# Fitting a minibinder to a BON domain protein

How can a small protein cover oily side chains without stranding the polar groups between them? This site, on a BON domain-containing protein from Planctomycetia, mixes aromatic rings and leucines with glutamine and glutamate, mostly on helices.

Target sequence: MQTRTLRRESLVNDDAAVSQLVDARAALQSSNIYVLRKLQVDREGSGIVLRGHVESFYHKQLAQELVRAAVEGVEVLNSLQVVYTPKSDYLTGTR

Starting minibinder: YIEQVRELIRRAEEERKHSPIPSASLLKEIVDLVEEIRRASGSKMVDINARVLRRMVKQGRNYNGNNILTLENLLELLRDLASQ

The two are predicted to dock like this:
Amino acid sequence: MQTRTLRRESLVNDDAAVSQLVDARAALQSSNIYVLRKLQVDREGSGIVLRGHVESFYHKQLAQELVRAAVEGVEVLNSLQVVYTPKSDYLTGTR
Amino acid sequence: YIEQVRELIRRAEEERKHSPIPSASLLKEIVDLVEEIRRASGSKMVDINARVLRRMVKQGRNYNGNNILTLENLLELLRDLASQ
Repeated sequence: MQTRTLRRESLVNDDAAVSQLVDARAALQSSNIYVLRKLQVDREGSGIVLRGHVESFYHKQLAQELVRAAVEGVEVLNSLQVVYTPKSDYLTGTR
Repeated sequence: YIEQVRELIRRAEEERKHSPIPSASLLKEIVDLVEEIRRASGSKMVDINARVLRRMVKQGRNYNGNNILTLENLLELLRDLASQ
């Protein structure tokens, strides 16, 4: 019998999980860095996972720390991929 | 404080011409200045930037091929601070 699954922990966990996602997304949305405002925030087990593309390791770490500051006591899994974007001036403006 | 951050940016850009890795003296000055700004400002964003710096310093000294304590990353942090 799976009484543990049907207890109040399950119900409280669902409410807390929704609140945590809202808070994490709000933290990223408050950033003045456009790419951070577009990242995906999802539930991953008992924690939160960050997915999407960023332009540097600094942005990867910044997104993680923004979310950690907003959602205390929750594990944050950083699955962001660092993707270098070529400069258009660099590719086309060079003689 | 903004002038001091801009001066560290200039030094970091000059060092980056020769190495991707910060000198110990530059790194110490960056760490000290960021902590000073964090204590003085009370800003959530500055506190978060300080946390990112601490994380890069703590992890970035290992030689596992994924060095995150680089002048490029420090410059992004400093430019972010200067824009606030």

All structures here are computed, and so is every judgment that a mutation strengthens, weakens or preserves binding. Each round mutates the working design, the best binder so far. Initially, the binder's helix 3 lies along the target's Tyr58, Gln61, Leu62, Glu65, Leu66 and Ala69, while helix 4 meets that tyrosine and the loop between the helices touches the target's Phe57.

## Around the target's Tyr58

Q: Is leucine 77 to glycine bad news for binding?

A: Yes, predicted binding is weaker. Leu77, on helix 4, packs against the target's Tyr58, and with glycine the binder finds no reliable placement. Glycine probably both removes the contact and loosens the helix. The working design stays.

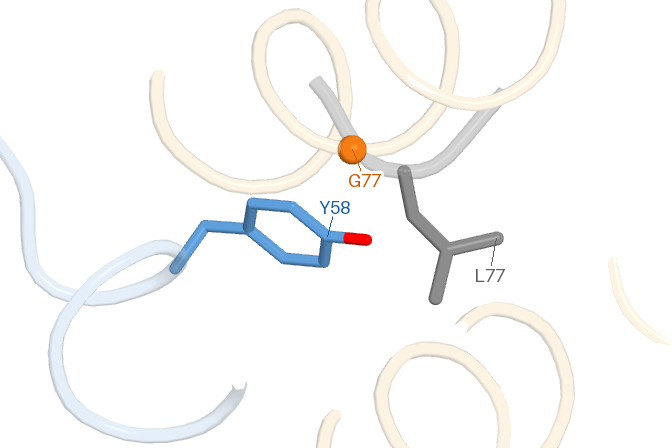
Leucine 77 to glycine beside the target's Tyr58, with the old side chain gray, the new one orange and target residues blue. In every panel, a dashed line is a polar contact in that particular model; a bond that most other predictions lack is treated as absent in the text.

Q: What's the verdict on asparagine 73 to tryptophan with glutamate 76 to serine?

A: Strongly unfavourable, with much weaker predicted binding. On helix 4, Asn73 only grazes the target's Phe57 and Tyr58, while Glu76 hydrogen-bonds to its Ser56 and packs against its Tyr58. The variant has no dependable docking position. Either added bulk or lost reach could be responsible, and both mutations are dropped.

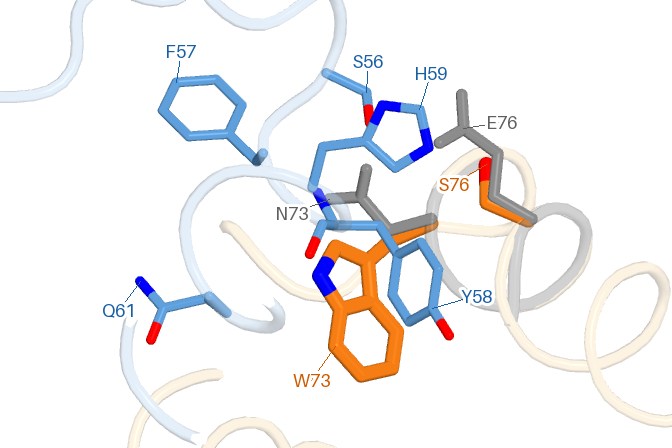
Asparagine 73 to tryptophan and glutamate 76 to serine, overlaid on the earlier pose near the target's Ser56, Phe57, Tyr58, His59 and Gln61.

Q: Does the glutamine 59 to histidine variant lose affinity?

A: No, it gains predicted affinity and becomes the working design. Neither side chain at this helix 3 position touches the target steadily, so contacts do not explain the gain.

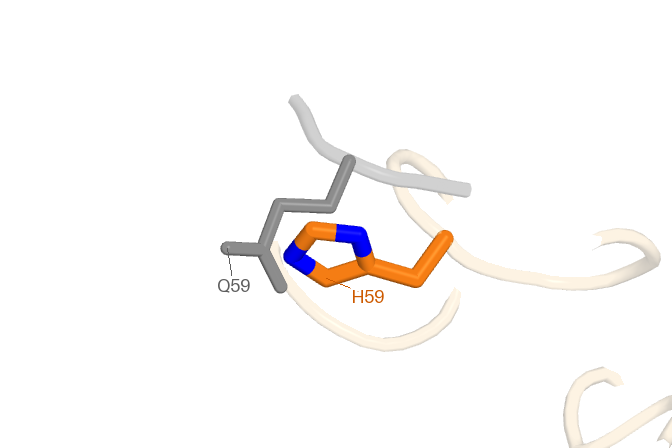
Glutamine 59 to histidine, with no target residue near enough to draw.

Q: Is glutamate 76 to serine, on its own, bad news?

A: Yes, predicted binding falls sharply, again without a reliable placement, so this mutation needs no tryptophan to do damage. Serine is probably too short to reproduce glutamate's hydrogen bond to the target's Ser56 and its packing on the target's Tyr58. Glu76 stays.

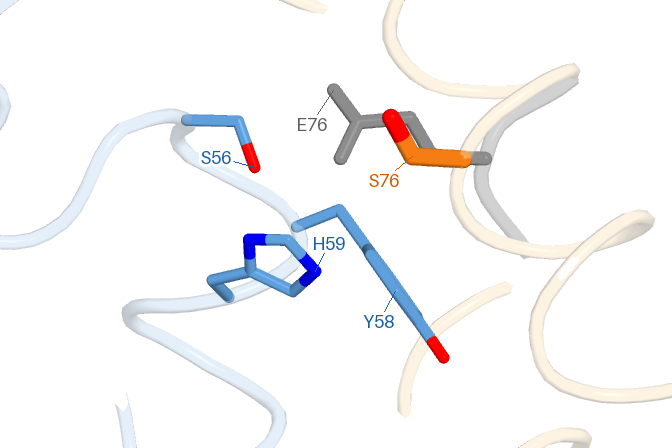
Glutamate 76 to serine near the target's Ser56, Tyr58 and His59.

Q: What's the verdict on asparagine 49 to tyrosine, asparagine 73 to aspartate and leucine 77 to alanine?

A: Favourable: predicted binding improves, and all three enter the working design. The binder shifts. On helix 3, position 49 trades a hydrogen bond to the target's Tyr58 for packing on its Leu62. Asp73 now packs against the target's Tyr58, as does Ala77, and the binder's Met56 reaches the target's Phe57, Tyr58 and Gln61.

No single mutation can take the credit. Still, position 77 apparently needs no large side chain in this setting, and alanine supports a helix better than glycine. Glu76 loses its hydrogen bond to the target's Ser56, so that particular bond seems dispensable.

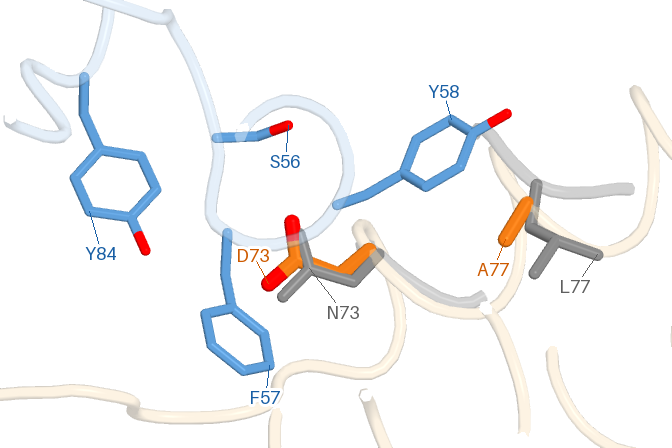
Asparagine 73 to aspartate and leucine 77 to alanine near the target's Ser56, Phe57, Tyr58 and Tyr84.

## Helix 3 and its surroundings

Q: Does the variant with tyrosine 49 to phenylalanine, arginine 51 to glutamine and aspartate 73 to alanine lose affinity?

A: Yes, it is predicted to lose a great deal, and it docks unreliably. In the working design, Tyr49 packs on the target's Leu62, Arg51 forms a salt bridge with its Glu65, and Asp73 lies against its Tyr58. Removing a hydroxyl and two charges may strip away groups that orient the binder, though their shares cannot be separated. None is kept.

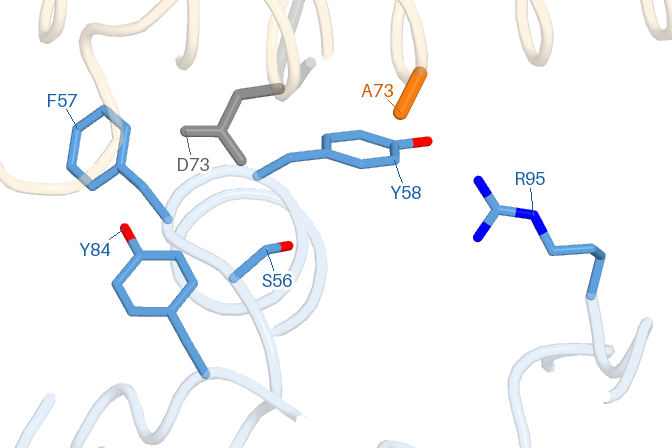
Aspartate 73 to alanine, overlaid on the earlier pose near the target's Ser56, Phe57, Tyr58, Tyr84 and Arg95.

Q: Is valine 52 to proline bad news?

A: Yes, modelled binding is far weaker, with no credible pose. Val52 sits centrally on helix 3, against the target's Tyr58, Gln61, Leu62 and Glu65. Proline lacks the backbone hydrogen a helix needs, so it probably distorts this whole face. Valine stays.

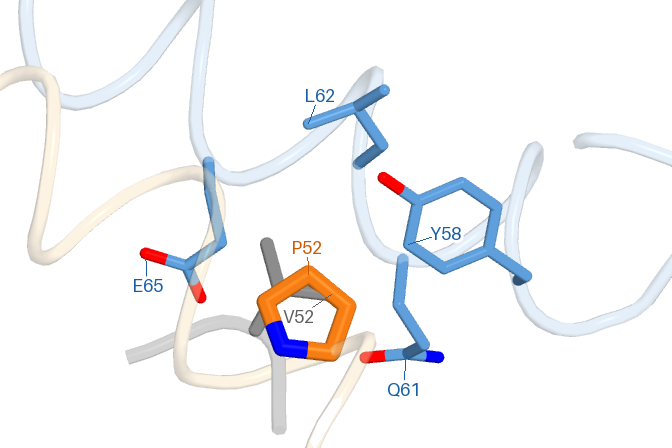
Valine 52 to proline among the target's Tyr58, Gln61, Leu62 and Glu65.

Q: What's the verdict on leucine 27 to alanine with arginine 61 to lysine?

A: Favourable in the prediction, and both join the working design. Neither position, on helix 2 and in a loop respectively, has lasting target contact before or after. Elsewhere, the binder's Asp73 gains a hydrogen bond to the backbone of the target's Tyr58. An indirect adjustment is plausible, but its source is unclear.

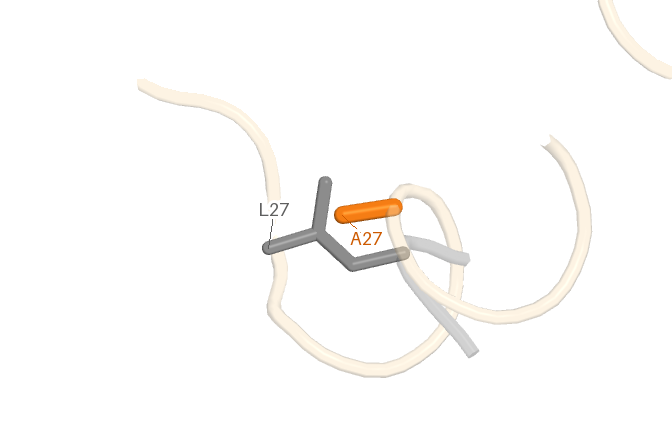
Leucine 27 to alanine, with no target residue in drawing range.

Q: Does the arginine 51 to methionine variant lose affinity?

A: Yes, predicted affinity drops, so arginine stays. Both side chains pack against the target's Glu65, leaving the loss unexplained by packing. Arginine's positive charge may simply suit this acidic neighbour better.

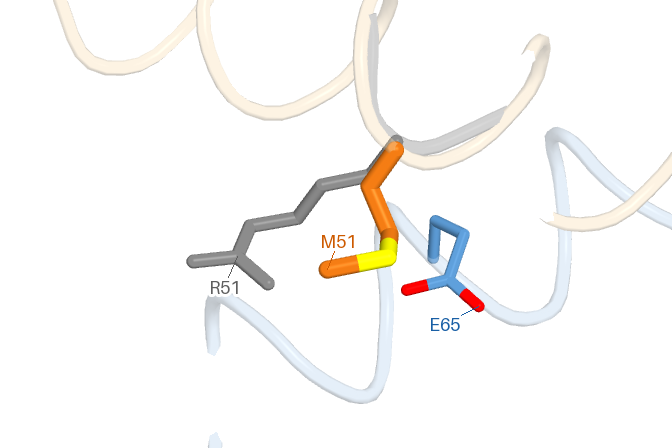
Arginine 51 to methionine beside the target's Glu65.

## The target's Phe57 and Glu65

Q: Is arginine 55 to serine with aspartate 73 to histidine bad news?

A: Yes, computed binding weakens, and the pair is discarded. Arg55, on helix 3, packs and forms a salt bridge with the target's Glu65, whereas serine hydrogen-bonds to its Gln61 instead. Asp73 packs on the target's Phe57 and Tyr58 and hydrogen-bonds to their backbone, a good role for a short carboxylate. Histidine retains only the phenylalanine packing.

The binder's Glu76 also loses its hydrogen bond and packing with the target's His59, while Ile68 replaces Asn67 against the target's Phe57. The lost polar contacts probably outweigh these gains.

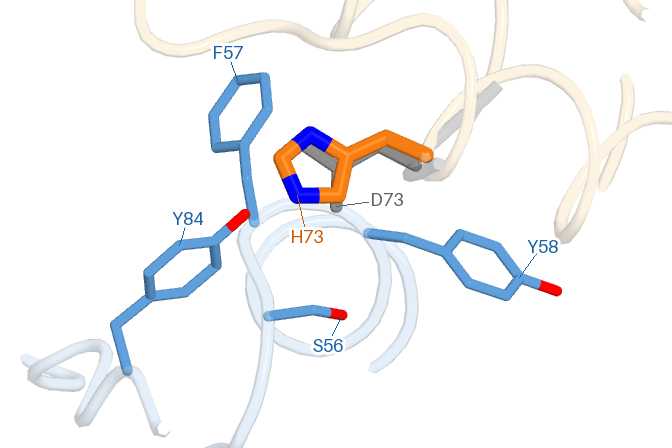
Aspartate 73 to histidine near the target's Ser56, Phe57, Tyr58 and Tyr84.

Q: What's the verdict on arginine 55 to serine, asparagine 66 to serine and aspartate 73 to histidine together?

A: Very unfavourable: predicted binding is far below the working design's, and nothing is kept. Ser55 again trades the salt bridge for the target's Gln61, and His73 merely packs on its Tyr58. In the binder's loop, Asn66 packs on the target's Gln81 and Val82 and hydrogen-bonds to the valine's backbone, but serine holds neither.

The binder's Leu69 also leaves the target's Phe57, although Lys44 gains a hydrogen bond to the backbone of the target's Ala69. Only position 66 differs from the previous variant, suggesting that asparagine helps secure the loop.

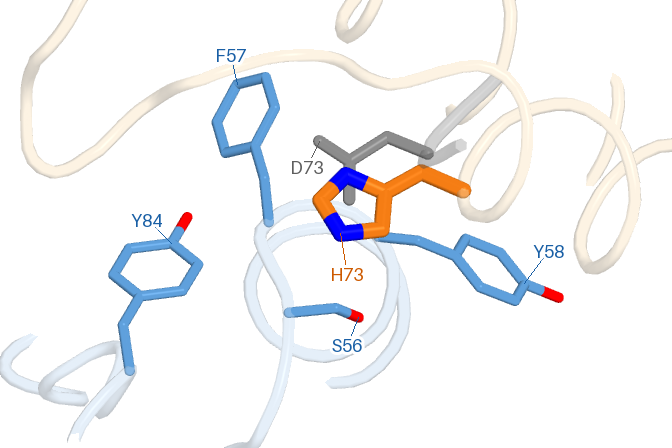
Aspartate 73 to histidine in this variant, with the target's Ser56, Phe57, Tyr58 and Tyr84.

Q: Does the variant with leucine 69 to lysine and aspartate 80 to glutamate lose affinity?

A: Yes, the predicted loss is large, and no trustworthy pose emerges. Leu69, in the loop, packs on the target's Phe57, and Asp80, on helix 4, packs and hydrogen-bonds with its Tyr58. Lysine brings charge to an oily contact, while the longer glutamate may misplace the carboxylate. Either could be responsible, and both are rejected.

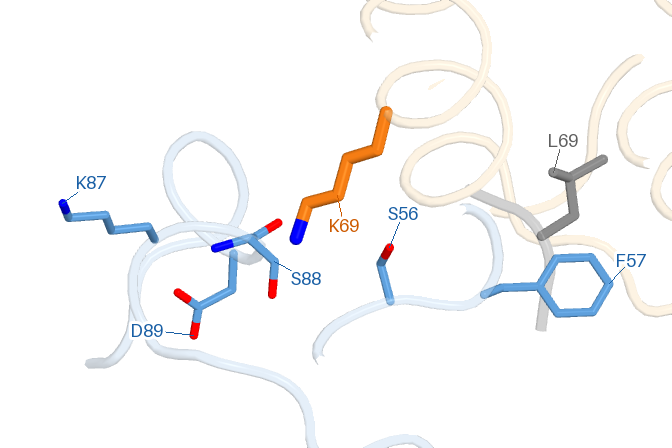
Leucine 69 to lysine, overlaid on the earlier pose near the target's Ser56, Phe57, Lys87, Ser88 and Asp89.

Q: Are arginine 16 to phenylalanine, arginine 51 to tyrosine and glycine 60 to phenylalanine collectively bad news?

A: Yes, predicted binding declines, so the working design stands. Position 16, on helix 1, stays clear of the target, and loop position 60 loses its faint touch on the target's Phe57. Tyr51 still packs on the target's Glu65, but the binder's Arg55 loses its packing and salt bridge there, and Met56 leaves the target's Gln61. New packing between the binder's Glu72 and the target's Lys87 apparently cannot compensate. The result fits a preference for arginine at 51 without isolating it.

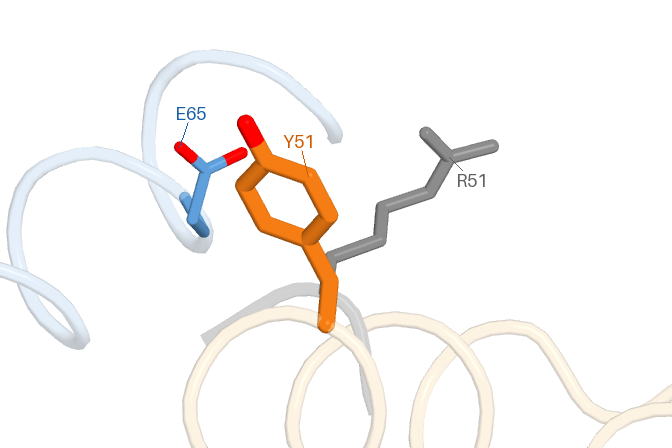
Arginine 51 to tyrosine beside the target's Glu65.

## The connecting loop and the flanks of the interface

Q: What's the verdict on asparagine 67 to leucine?

A: Unfavourable, with far weaker predicted binding and no reliable placement. This loop asparagine packs on the target's Phe57 and hydrogen-bonds to its Lys60. Leucine is similar in size but cannot make that bond, and may also favour a different loop shape. Asparagine stays.

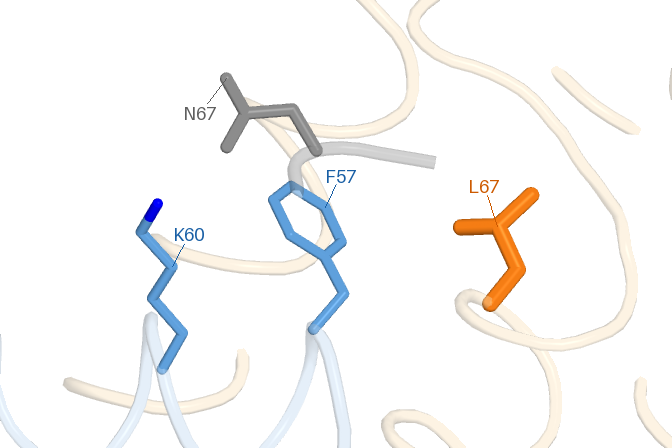
Asparagine 67 to leucine, overlaid on the earlier pose by the target's Phe57 and Lys60.

Q: Does the lysine 58 to glutamate variant lose affinity?

A: No, predicted affinity is roughly preserved, and the working design is unchanged. This helix 3 position has no steady target contact with either charge. The binder's Ile68 takes over from Asn67 against the target's Phe57, apparently an even exchange.

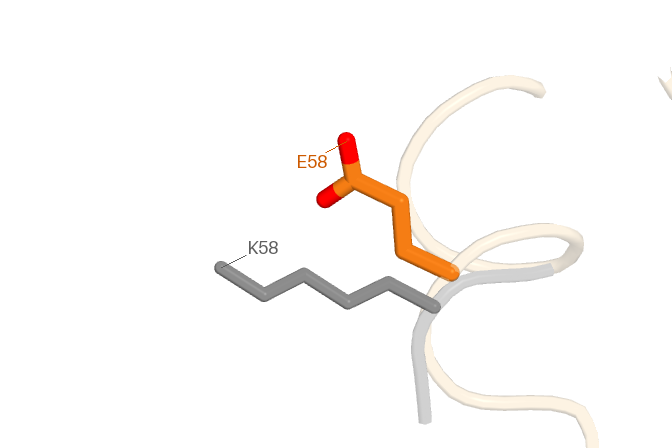
Lysine 58 to glutamate, with no target residue close enough to show.

Q: Is aspartate 47 to glutamate bad news?

A: Neither good nor bad in the prediction, so it is not adopted. Neither acid engages the target from this spot on helix 3. The binder's neighbouring Ile48 stops packing on the target's Glu65, at little apparent cost.

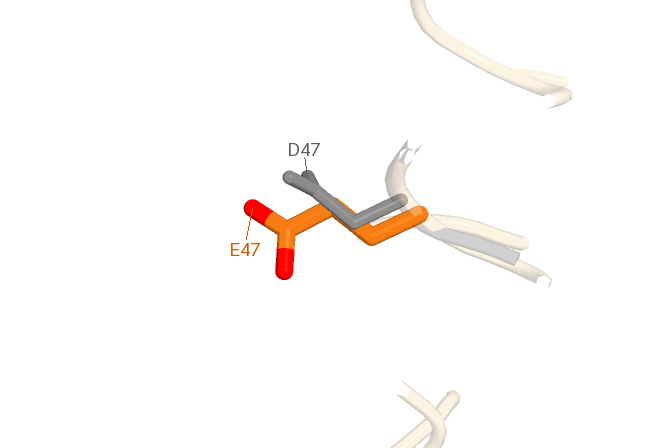
Aspartate 47 to glutamate, with no target residue near enough to appear.

Q: What's the verdict on valine 52 to isoleucine with asparagine 66 to proline?

A: Unfavourable, with a large drop in predicted binding, and neither is kept. Ile52 retains the target's Tyr58, Leu62 and Glu65 but loses its Gln61. Pro66 only brushes the target's Val82, giving up asparagine's hydrogen bond and packing. The binder's Ile48 and Leu69 also leave the target's Glu65 and Phe57, respectively. The loop's losses echo those with serine at 66, so isoleucine cannot be singled out.

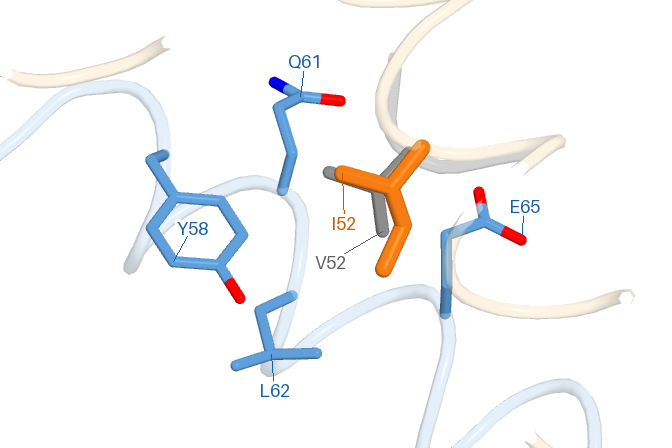
Valine 52 to isoleucine among the target's Tyr58, Gln61, Leu62 and Glu65.

Q: Does the variant with alanine 24 to proline and leucine 53 to phenylalanine lose affinity?

A: No, it gains predicted affinity, and both mutations are kept. These positions, on helices 2 and 3, make no steady target contact before or after. However, the binder's Tyr49 now packs and hydrogen-bonds with the target's Tyr58, and Ile68 replaces Asn67 against its Phe57. Repacking within the binder may reposition the tyrosine, but neither mutation is tested alone.

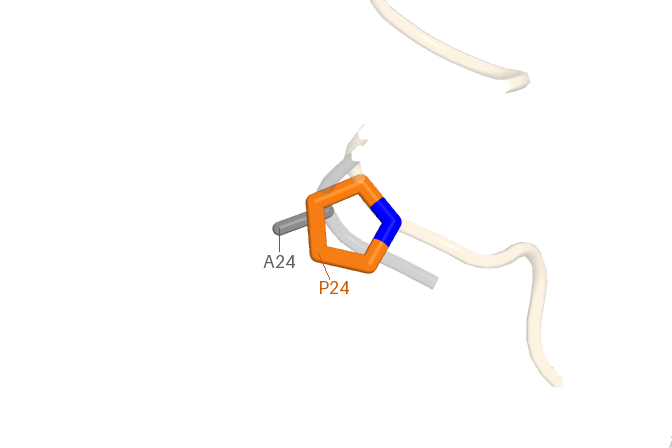
Alanine 24 to proline, with no target residue close enough to draw.

## What the target asks of a binder

That variant is the best overall, with a confidently modelled interface and far better predicted binding than the start. It carries Pro24, Ala27, Tyr49, Phe53, His59, Lys61, Asp73 and Ala77.

Final sequence: YIEQVRELIRRAEEERKHSPIPSPSLAKEIVDLVEEIRRASGSKMVDIYARVFRRMVKHGKNYNGNNILTLEDLLEALRDLASQ

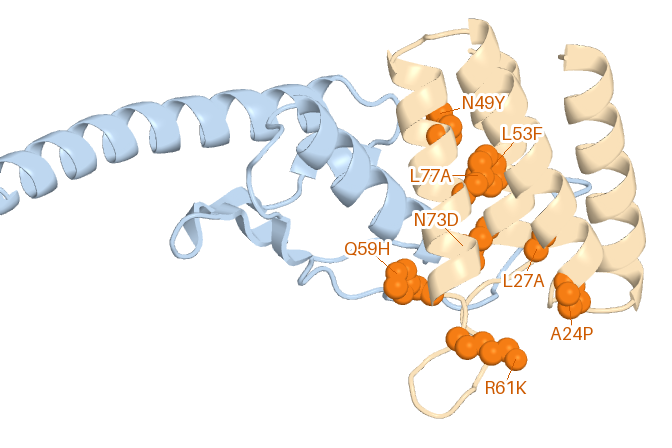
The whole final complex, with the target pale blue, the binder pale orange and side chains that differ from the start as orange spheres.

The predictions favour surrounding the target's Tyr58 with both packing and hydrogen bonds. The binder's Val52, Met56 and Ala77 supply nonpolar surface, while Tyr49 and Asp80 provide polar partners. Asp73 holds the backbone of the target's Phe57 and Tyr58, and the longer Glu76 reaches its His59.

They also favour hydrophobic cover from the binder's Ile68 and Leu69 on the target's Phe57, and from Ile48 on its Leu66 and Ala69. Arginines at binder positions 51 and 55 suit the target's Glu65. Asparagines at binder positions 66 and 67 appear worth keeping, although neither is among the final design's main contacts.

The predictions argue against proline at binder position 52, glycine at 77, serine at 76, leucine at 67 and uncharged replacements for Arg51. Binder positions 47 and 58 tolerate the swaps tried, while several gains come from positions outside the interface, possibly by adjusting how the binder presents its contacting face.